# Nanobody binding to HxsD

The target is the His-Xaa-Ser system protein HxsD from Alphaproteobacteria.

Target sequence: MTNLGGGIVVDFAEGLFAPEAFKRAAYALMARASVTIEPKDGWISCRLAPVGEQDLAALEADFRREVLDQDLRISTERDTEGVRNLILGLAFSRVGSDG

Starting nanobody, numbered sequentially along the chain: QVKLQQSGGGLVQPGGSLRLSCAASESLPNVKSRGWYRQAPGNQRELVATITSDGIINYADSVKGRFTISRDNAKNTVYLQMNNLEPGDTAVYYCNLTIERSRPILSKYWGQGTQVTVSS

Predicted structure:
């Protein structure tokens, strides 16, 4: 049963954040809210159903922050993997090639 | 902290009138729109009326000419005047407040719901 009374939905434009960021944010907040993520008409619609008594405005703000944080983690993971591999390659090259 | 408090509603005979109110607990920046939706048992929620921050009003075809949306920005309140009510208007009515957090992010707050029953 879907009940929207007293609740909140946050719509993000499709493509604004990595799709995995929403799933990670939902997991991060699962003690406080059940989050339903649905792509719809160019949006990613996130319905927040609180677990127990919650300050809905604080829950929404924390969810928005968590989505951003997770998207940045995903981007950082991709960006630093290549640099880490380069640094390791250089370290091995120095050990193996120099005396 | 945002809370939407709905009032109004109830039981009315066909042809009657009701006025719904929905007050936000505080003044909010960046309001994009306010509106009213309804949901009858077994149906999906449907749009009834919206009013944008710059005053643009839209109505569902089924209520045009009978319902009027209005607002009082000083009281952070949106209203729905419902005239010439029909049994098909029976539903739970929800108010909505939509905030633009940034251009591509919208936060939609919903009131608790108000039952409207039109019975002959």
């Amino acid at each position: 049963m879907t009940n929207l009374g007293g609740g909140i939905v946050v719509d993000f434009a499709e493509g604004l954040f990595a799709p995995e960021a929403f799933k990670r944010a939902a997991y991060a907040l699962m003690a406080r809210a059940s989050v339903t993520i649905e792509p719809k008409d160019g949006w990613i619609s996130c319905r927040l159903a609180p677990v127990g008594e919650q300050d809905l405005a604080a829950l929404e703000a924390d969810f928005r922050r968590e989505v951003l944080d997770q998207d940045l983690r995903i981007s950082t993971e991709r960006d630093t993997e290549g640099v880490r591999n380069l640094i390791l390659g250089l370290a091995f090259s120095r050990v193996g090639s120099d005396g | 902290q945002v809370k939407l408090q709905q009032s109004g509603g109830g039981l009315v005979q066909p042809g009657g009138s009701l006025r719904l109110s929905c007050a936000a607990s505080e003044s909010l920046p960046n309001v994009k729109s306010r509106g009213w939706y309804r949901q009858a048992p077994g149906n999906q929620r449907e749009l009834v009326a919206t009013i944008t921050s710059d005053g643009i009003i839209n109505y569902a075809d089924s209520v045009k000419g009978r319902f009027t949306i209005s607002r009082d920005n000083a009281k952070n309140t949106v209203y729905l005047q419902m005239n010439n009510l029909e049994p098909g208007d029976t539903a739970v009515y929800y108010c909505n407040l939509t905030i633009e957090r940034s251009r591509p992010i919208l936060s939609k707050y919903w009131g608790q719901g108000t039952q409207v029953t039109v019975s002959s």

All structures and effects described here are predictions from a structural model, plausible but untested by experiment.

## CDR3 along the target's strand

Round 1. Once I99V is adopted, the binder is predicted to hold the target more loosely than the starting design, which remains the template (the best design so far). Binder I99 lies in CDR3 and has no lasting contact with the target. Valine is only one carbon smaller, yet the variant cannot be placed reliably. The contacts do not explain this.

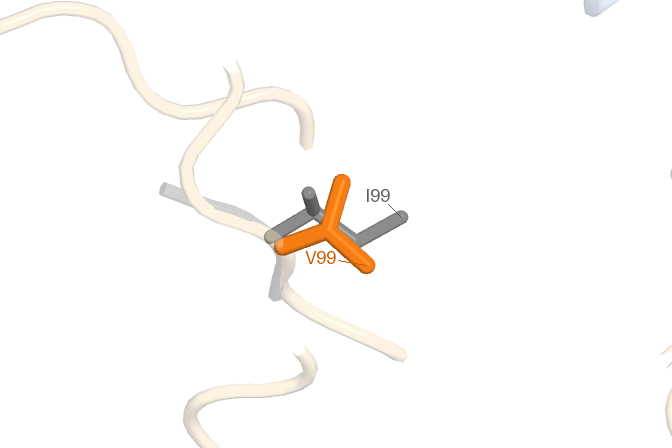
Binder edit I99V, with no target residue near enough to draw; close-ups show old side chains in gray, new ones in orange and target residues in blue. Each close-up shows one of several predicted models, with close polar atoms joined by dashes; only those that persist from model to model count as bonds in the text.

Round 2. Against the template, L106Y with S107L and Y109W likely loses on binding. In the template's CDR3, L106 rests against target W43 and forms a backbone hydrogen bond with target D11. Binder S107 and Y109 hydrogen-bond to target E60, and Y109 also touches target I8. The variant has no dependable pose. Removing the hydroxyls at 107 and 109 while adding bulk may be responsible, but the edits cannot be separated.

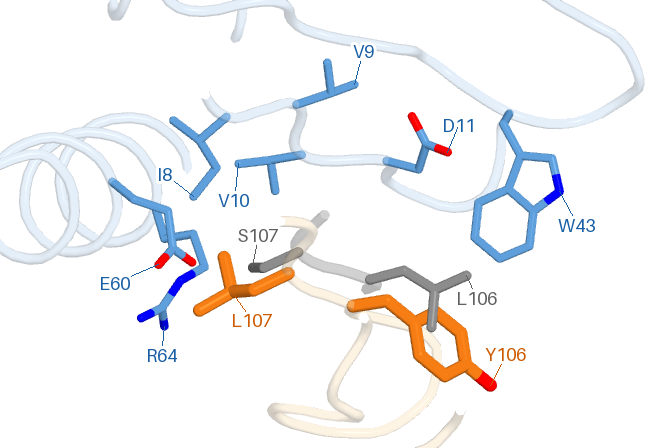
L106Y and S107L laid onto the template's pose, near target D11, W43 and E60.

Round 3. S107R, compared with the template, is predicted to reduce affinity. Arginine might seem a good partner for the acidic target E60, but it is much longer than the serine that hydrogen-bonds there, and it brings positive charge near target R64. No clear binding mode emerges, suggesting that the position needs a compact hydrogen-bond donor more than an opposite charge.

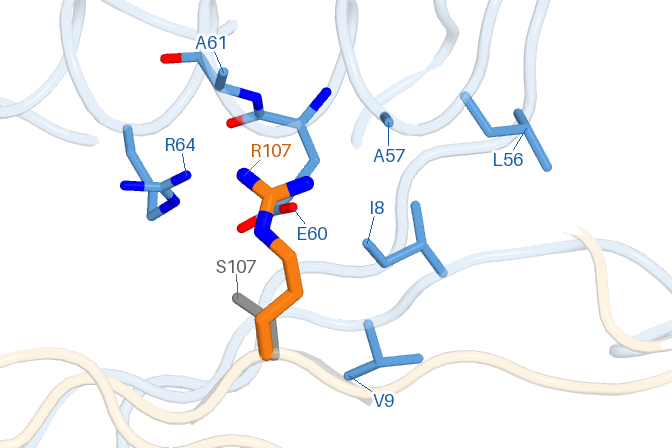
S107R laid onto the template's pose, near target I8, E60 and R64.

Round 4. If Y109H is applied, binding is expected to go down. The binder's tyrosine offers a ring to target I8 and a hydrogen bond to target E60. Histidine is shorter and more polar, so it may be unable to serve both, and the model finds no settled placement for it.

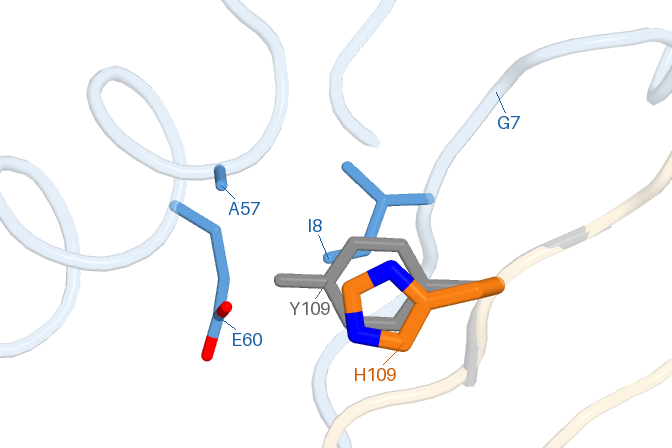
Y109H laid onto the template's pose, near target I8 and E60.

## CDR3 between the target's helix and strands

Round 5. Swapping in R101T, P104V and S107D is predicted to leave a weaker binder. In CDR3, R101 forms a salt bridge with target E60 and lies against target R64 despite their like charges. Binder P104 touches target A13 and hydrogen-bonds to it through the backbone. The variant's pose is uncertain. Giving up the salt bridge while putting an acid beside E60 is a plausible cause, though no edit is isolated.

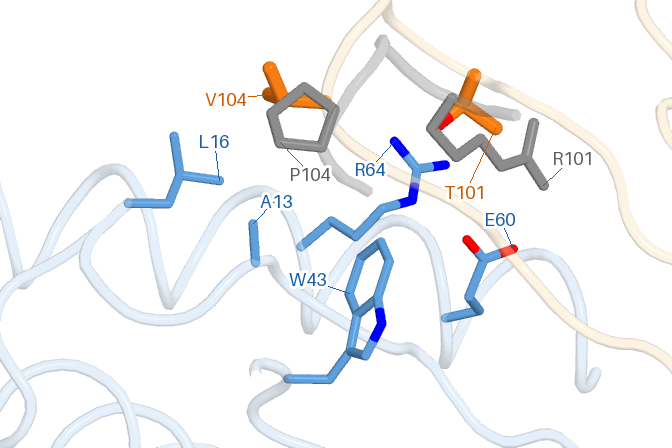
P104V and R101T laid onto the template's pose, near target A13, W43, E60 and R64.

Round 6. The predicted effect of R101K, L106H and S107P is unfavorable for binding. Lysine keeps the charge at binder 101, but histidine makes the partner of target W43 more polar. Proline at binder 107 removes the hydroxyl and restricts the backbone in a stretch that pairs with the target's strand. Any of these could contribute to the lack of a reliable complex.

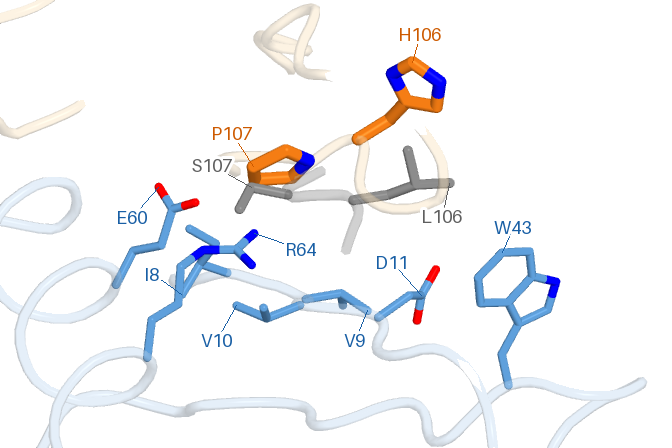
S107P and L106H, with target V9, D11, W43 and E60.

Round 7. With R101P, I105F and S107I adopted, the modelled binder holds the target more loosely. Binder I105, also in CDR3, nestles against the hydrophobic target residues F12 and L16. Phenylalanine keeps that character with a different shape, while the other edits remove side chains that bond to target E60. The variant does not dock convincingly, and this says little about phenylalanine alone.

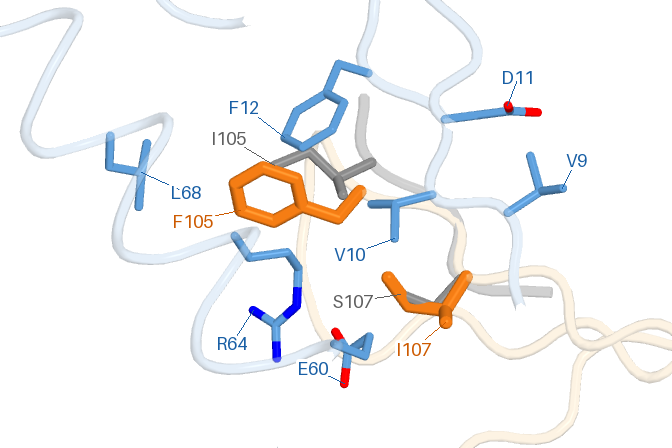
I105F and S107I, with target V10, F12, E60 and R64.

Round 8. Set against the template, L106G likely loses on binding. Glycine can in principle keep the backbone hydrogen bond to target D11, but it has no side chain to cover target W43 and makes the strand more flexible. With no trustworthy pose to inspect, either the lost hydrophobic contact or the added flexibility could be the reason.

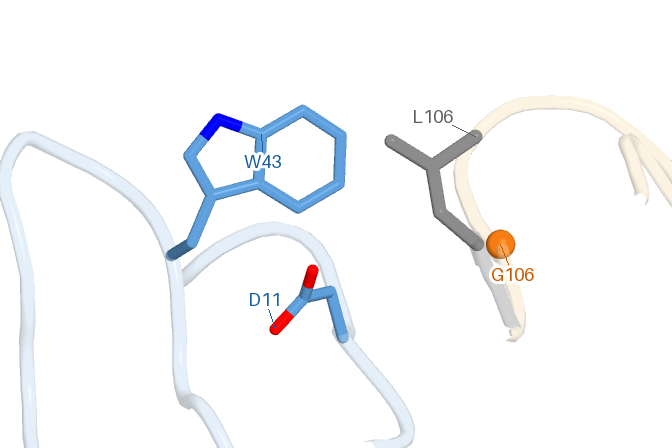
L106G, with target D11 and W43.

Round 9. S107K, compared with the template, is expected to lower affinity. Like arginine, lysine replaces the binder's short hydroxyl with a long, positive side chain and yields no well-defined complex. These two single edits suggest that a possible salt bridge to target E60 does not make up for losing serine's fit.

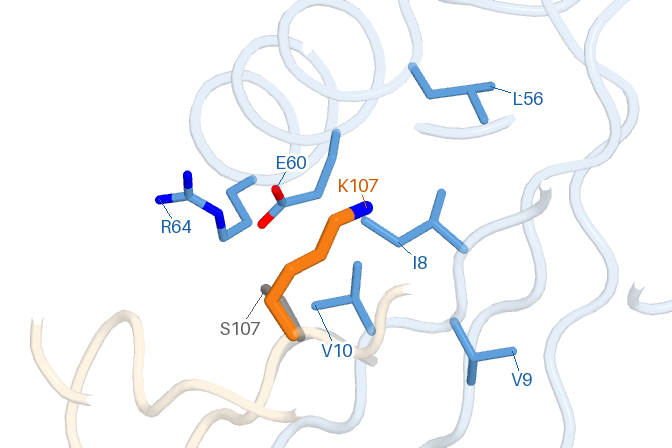
S107K laid onto the template's pose, near target V10, E60 and R64.

Round 10. If R101I, I105L and Y109P are applied, predicted binding goes down. Leucine is a mild change beside target F12 and L16. The other edits remove the salt bridge and the tyrosine hydrogen bond to target E60, and put proline next to binder K108, whose backbone pairs with target V9. Those look the likelier reasons that the pose is unresolved, but they are not tested separately.

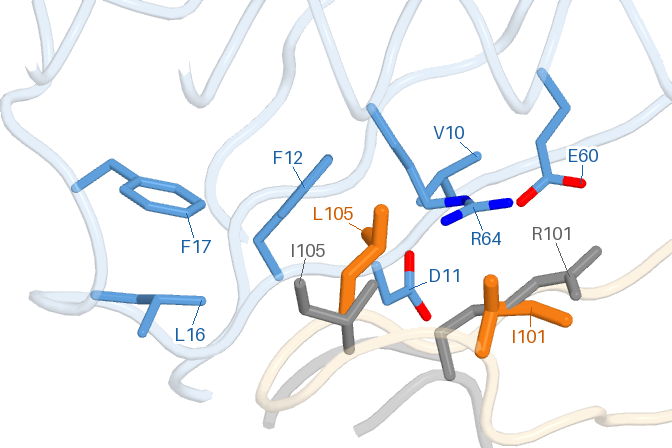
I105L and R101I laid onto the template's pose, near target F12, L16, E60 and R64.

Round 11. Swapping in R101Y, S107N and Y109V is expected to give a weaker binder. Every binder side chain that bonds to target E60 changes at once. Tyrosine and asparagine can still donate hydrogen bonds, but at different reaches, and valine cannot. The model fails to settle on a complex, which is consistent with E60 needing precisely positioned partners.

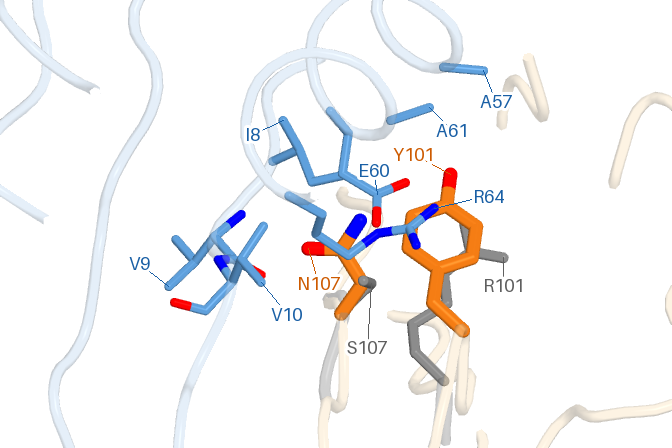
R101Y and S107N laid onto the template's pose, near target I8, E60 and R64.

## CDR1 and the CDR3 contact stretch

Round 12. The predicted effect of N30G is favorable for binding, and this variant becomes the template. Binder position 30 is in CDR1 and has no persistent target contact as either asparagine or glycine. Elsewhere, binder S107 now sits snugly against target E60, and framework R45 comes near the like-charged target K40. Glycine may let the loops settle differently, but the contacts offer no direct explanation.

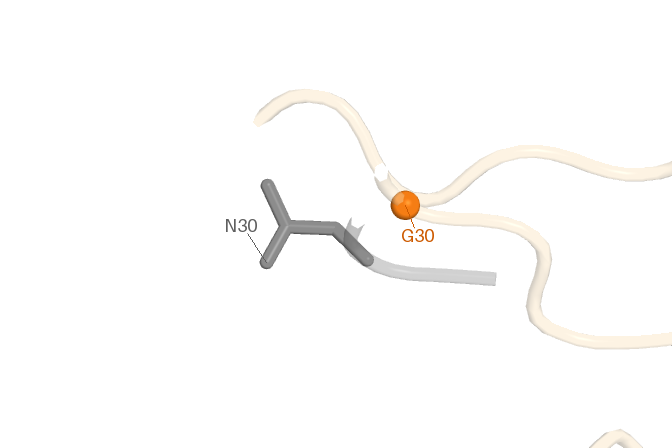
N30G, with no target residue near enough to draw.

Round 13. Once P104V, I105M and S107N are adopted, the binder is predicted to hold the target far more loosely. In the new template, P104 touches target A13, L16 and W43. The edits exchange its rigid ring for a branched side chain, put a flexible methionine beside target F12, and enlarge the serine fitted against target E60. No credible pose remains, and the loss cannot be assigned to one edit.

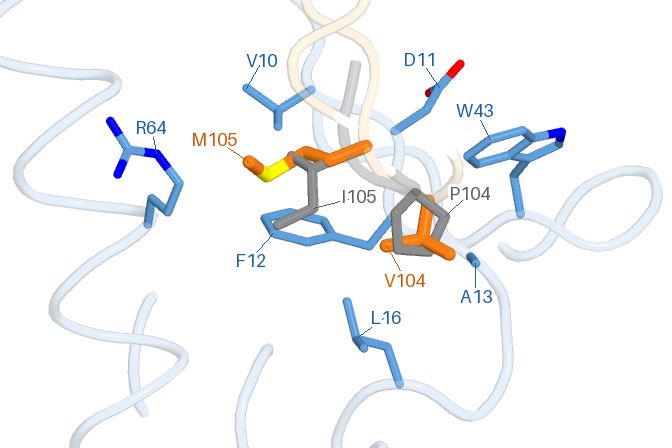
P104V and I105M, with target F12, A13, L16 and W43.

Round 14. Against the template, P104I with S107V and K108S likely loses by a wide margin. Binder K108, in CDR3, pairs its backbone with target V9, lies against V9 and D11, and forms a salt bridge with D11. Serine cannot supply that charge, valine at 107 cannot donate a side-chain hydrogen bond to target E60, and isoleucine reshapes the contact near target A13. Together these changes may explain why the variant has no reliable placement.

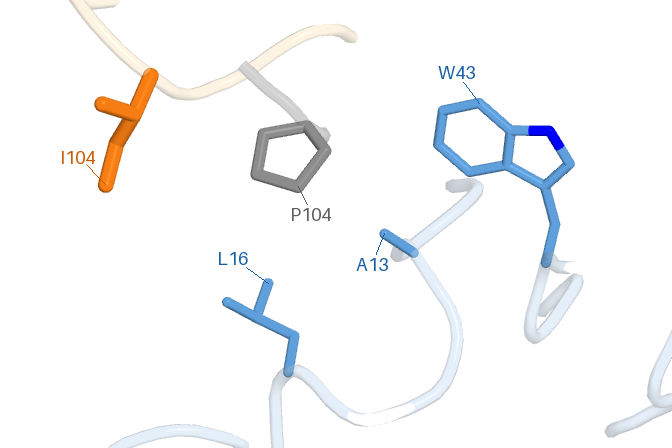
P104I laid onto the template's pose, near target A13, L16 and W43.

Round 15. I99V, now compared with the N30G template, is predicted to reduce affinity sharply. As before, binder I99 has no stable target contact, yet the valine variant lacks a convincing pose. A loss on both backgrounds suggests that isoleucine helps support the shape of CDR3, although the contacts cannot confirm it.

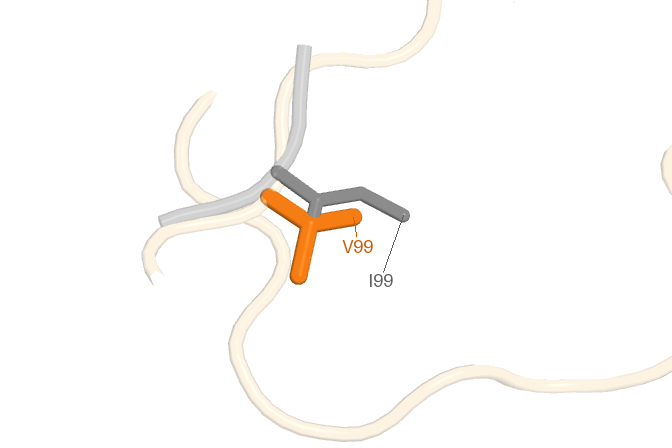
I99V, with no target residue near enough to draw.

Round 16. If R101Q, S107F and Y109F are applied, binding is expected to fall steeply. Glutamine removes the charge at binder 101, and phenylalanine at 107 puts a large ring where serine meets target E60. Y109F keeps a ring for target I8 but drops the hydroxyl. The pose is undetermined, plausibly because E60 is left with little polar support.

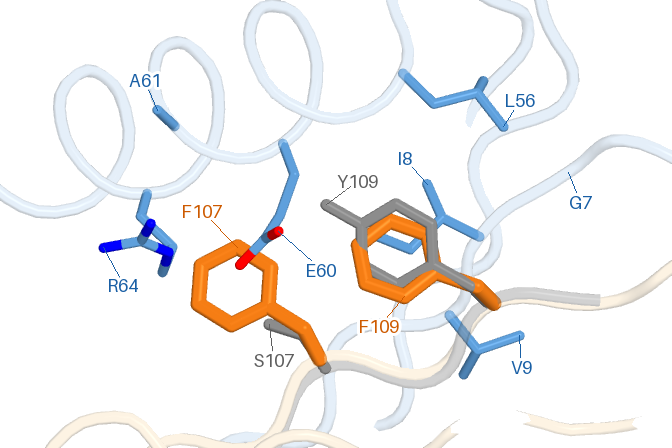
S107F and Y109F laid onto the template's pose, near target I8, E60 and R64.

## CDR2, CDR1 and the CDR3 loop

Round 17. Swapping in D54G is predicted to leave an about equally good binder, so the template stays as it is. Binder position 54 lies in CDR2 and makes no sustained target contact before or after. Removing its negative charge appears to matter little here.

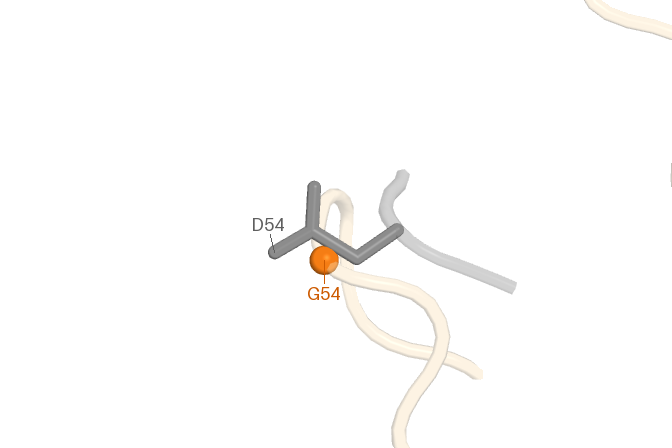
D54G, with no target residue near enough to draw.

Round 18. The predicted effect of L106R, S107G and Y109G is strongly unfavorable for binding. Arginine replaces the binder's hydrophobic contact with target W43, while the glycines strip away the side chains that meet target E60 and I8. The variant has no secure pose. Lost contacts and a floppier strand probably both contribute.

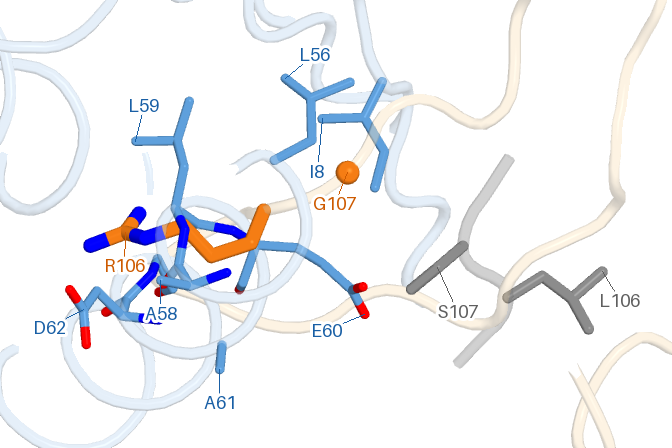
L106R and S107G laid onto the template's pose, near target I8, L56 and E60.

Round 19. Once S33K, D54G and P104Y are adopted, the binder is predicted to hold the target much more tightly, and all three edits are carried forward. Binder positions 33, in CDR1, and 54 have no lasting target contact before or after. Binder Y104 keeps the backbone hydrogen bond to target A13 and the contacts with A13 and L16, but no longer touches W43.

Tyrosine's broad ring may suit this hydrophobic patch, though no new contact accounts for the gain. Since D54G alone is about neutral, S33K, P104Y or an interplay among the edits is the likelier source.

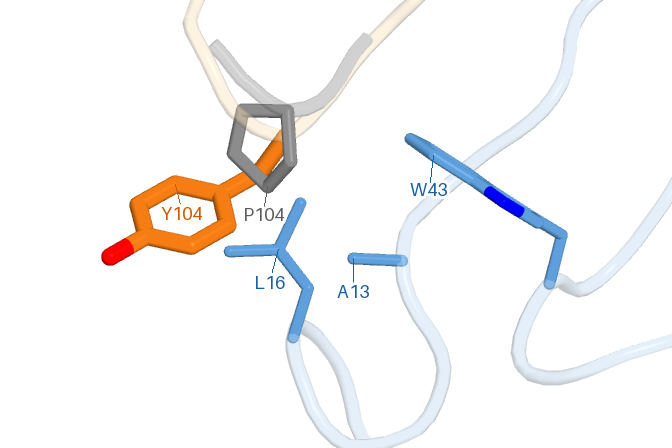
P104Y, with target A13, L16 and W43.

## What the target wants from a binder

The best design overall is that of round 19, which carries N30G, S33K, D54G and P104Y. It is predicted to bind far better than the starting design, with moderate confidence in the modelled interface.

Final nanobody: QVKLQQSGGGLVQPGGSLRLSCAASESLPGVKKRGWYRQAPGNQRELVATITSGGIINYADSVKGRFTISRDNAKNTVYLQMNNLEPGDTAVYYCNLTIERSRYILSKYWGQGTQVTVSS

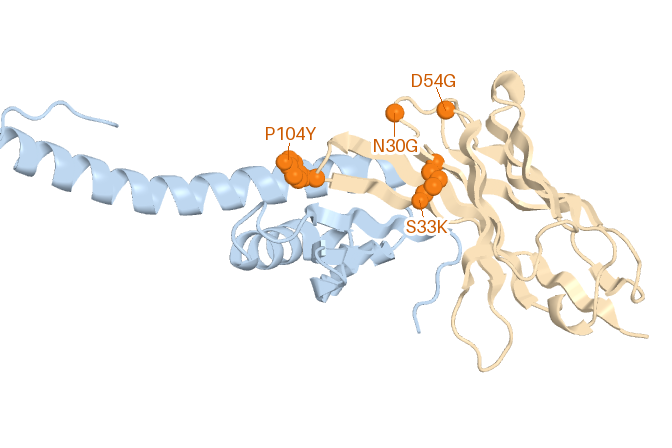
The whole final complex, with the target in pale blue, the binder in pale orange and side chains that differ from the start as orange spheres.

The predictions favor a CDR3 that runs along the target's strand and pairs with it through the backbone. Binder Y104, L106 and K108 bond in this way to target A13, D11 and V9. Framework W110 and G111 continue the pairing at target G6 and G7, while framework R45, Y94 and W110 touch target L4.

Along this stretch, the favored design has hydrophobic side chains for hydrophobic patches: Y104 for target A13 and L16, I105 for target F12 and L16, and L106 for target W43. The target's acids meet polar partners. Binder K108 forms a salt bridge with D11, while E60 takes a positive R101, a small hydroxyl at S107 and an aromatic hydroxyl at Y109. Single edits support L106, S107 and Y109 directly. The case for R101, I105 and K108 rests on their contacts and on combined edits.

The predictions argue against long basic side chains at binder 107, where every replacement tried belongs to a weaker variant. They also disfavor glycine at 106, histidine at 109 and valine at 99, even though 99 has no steady target contact. Valine and isoleucine at 104 appear only in losing combinations, so their own effect is uncertain. The modelled gains come with the strand from 105 to 111 left intact, through glycine at 30 and the combined edits at 33, 54 and 104.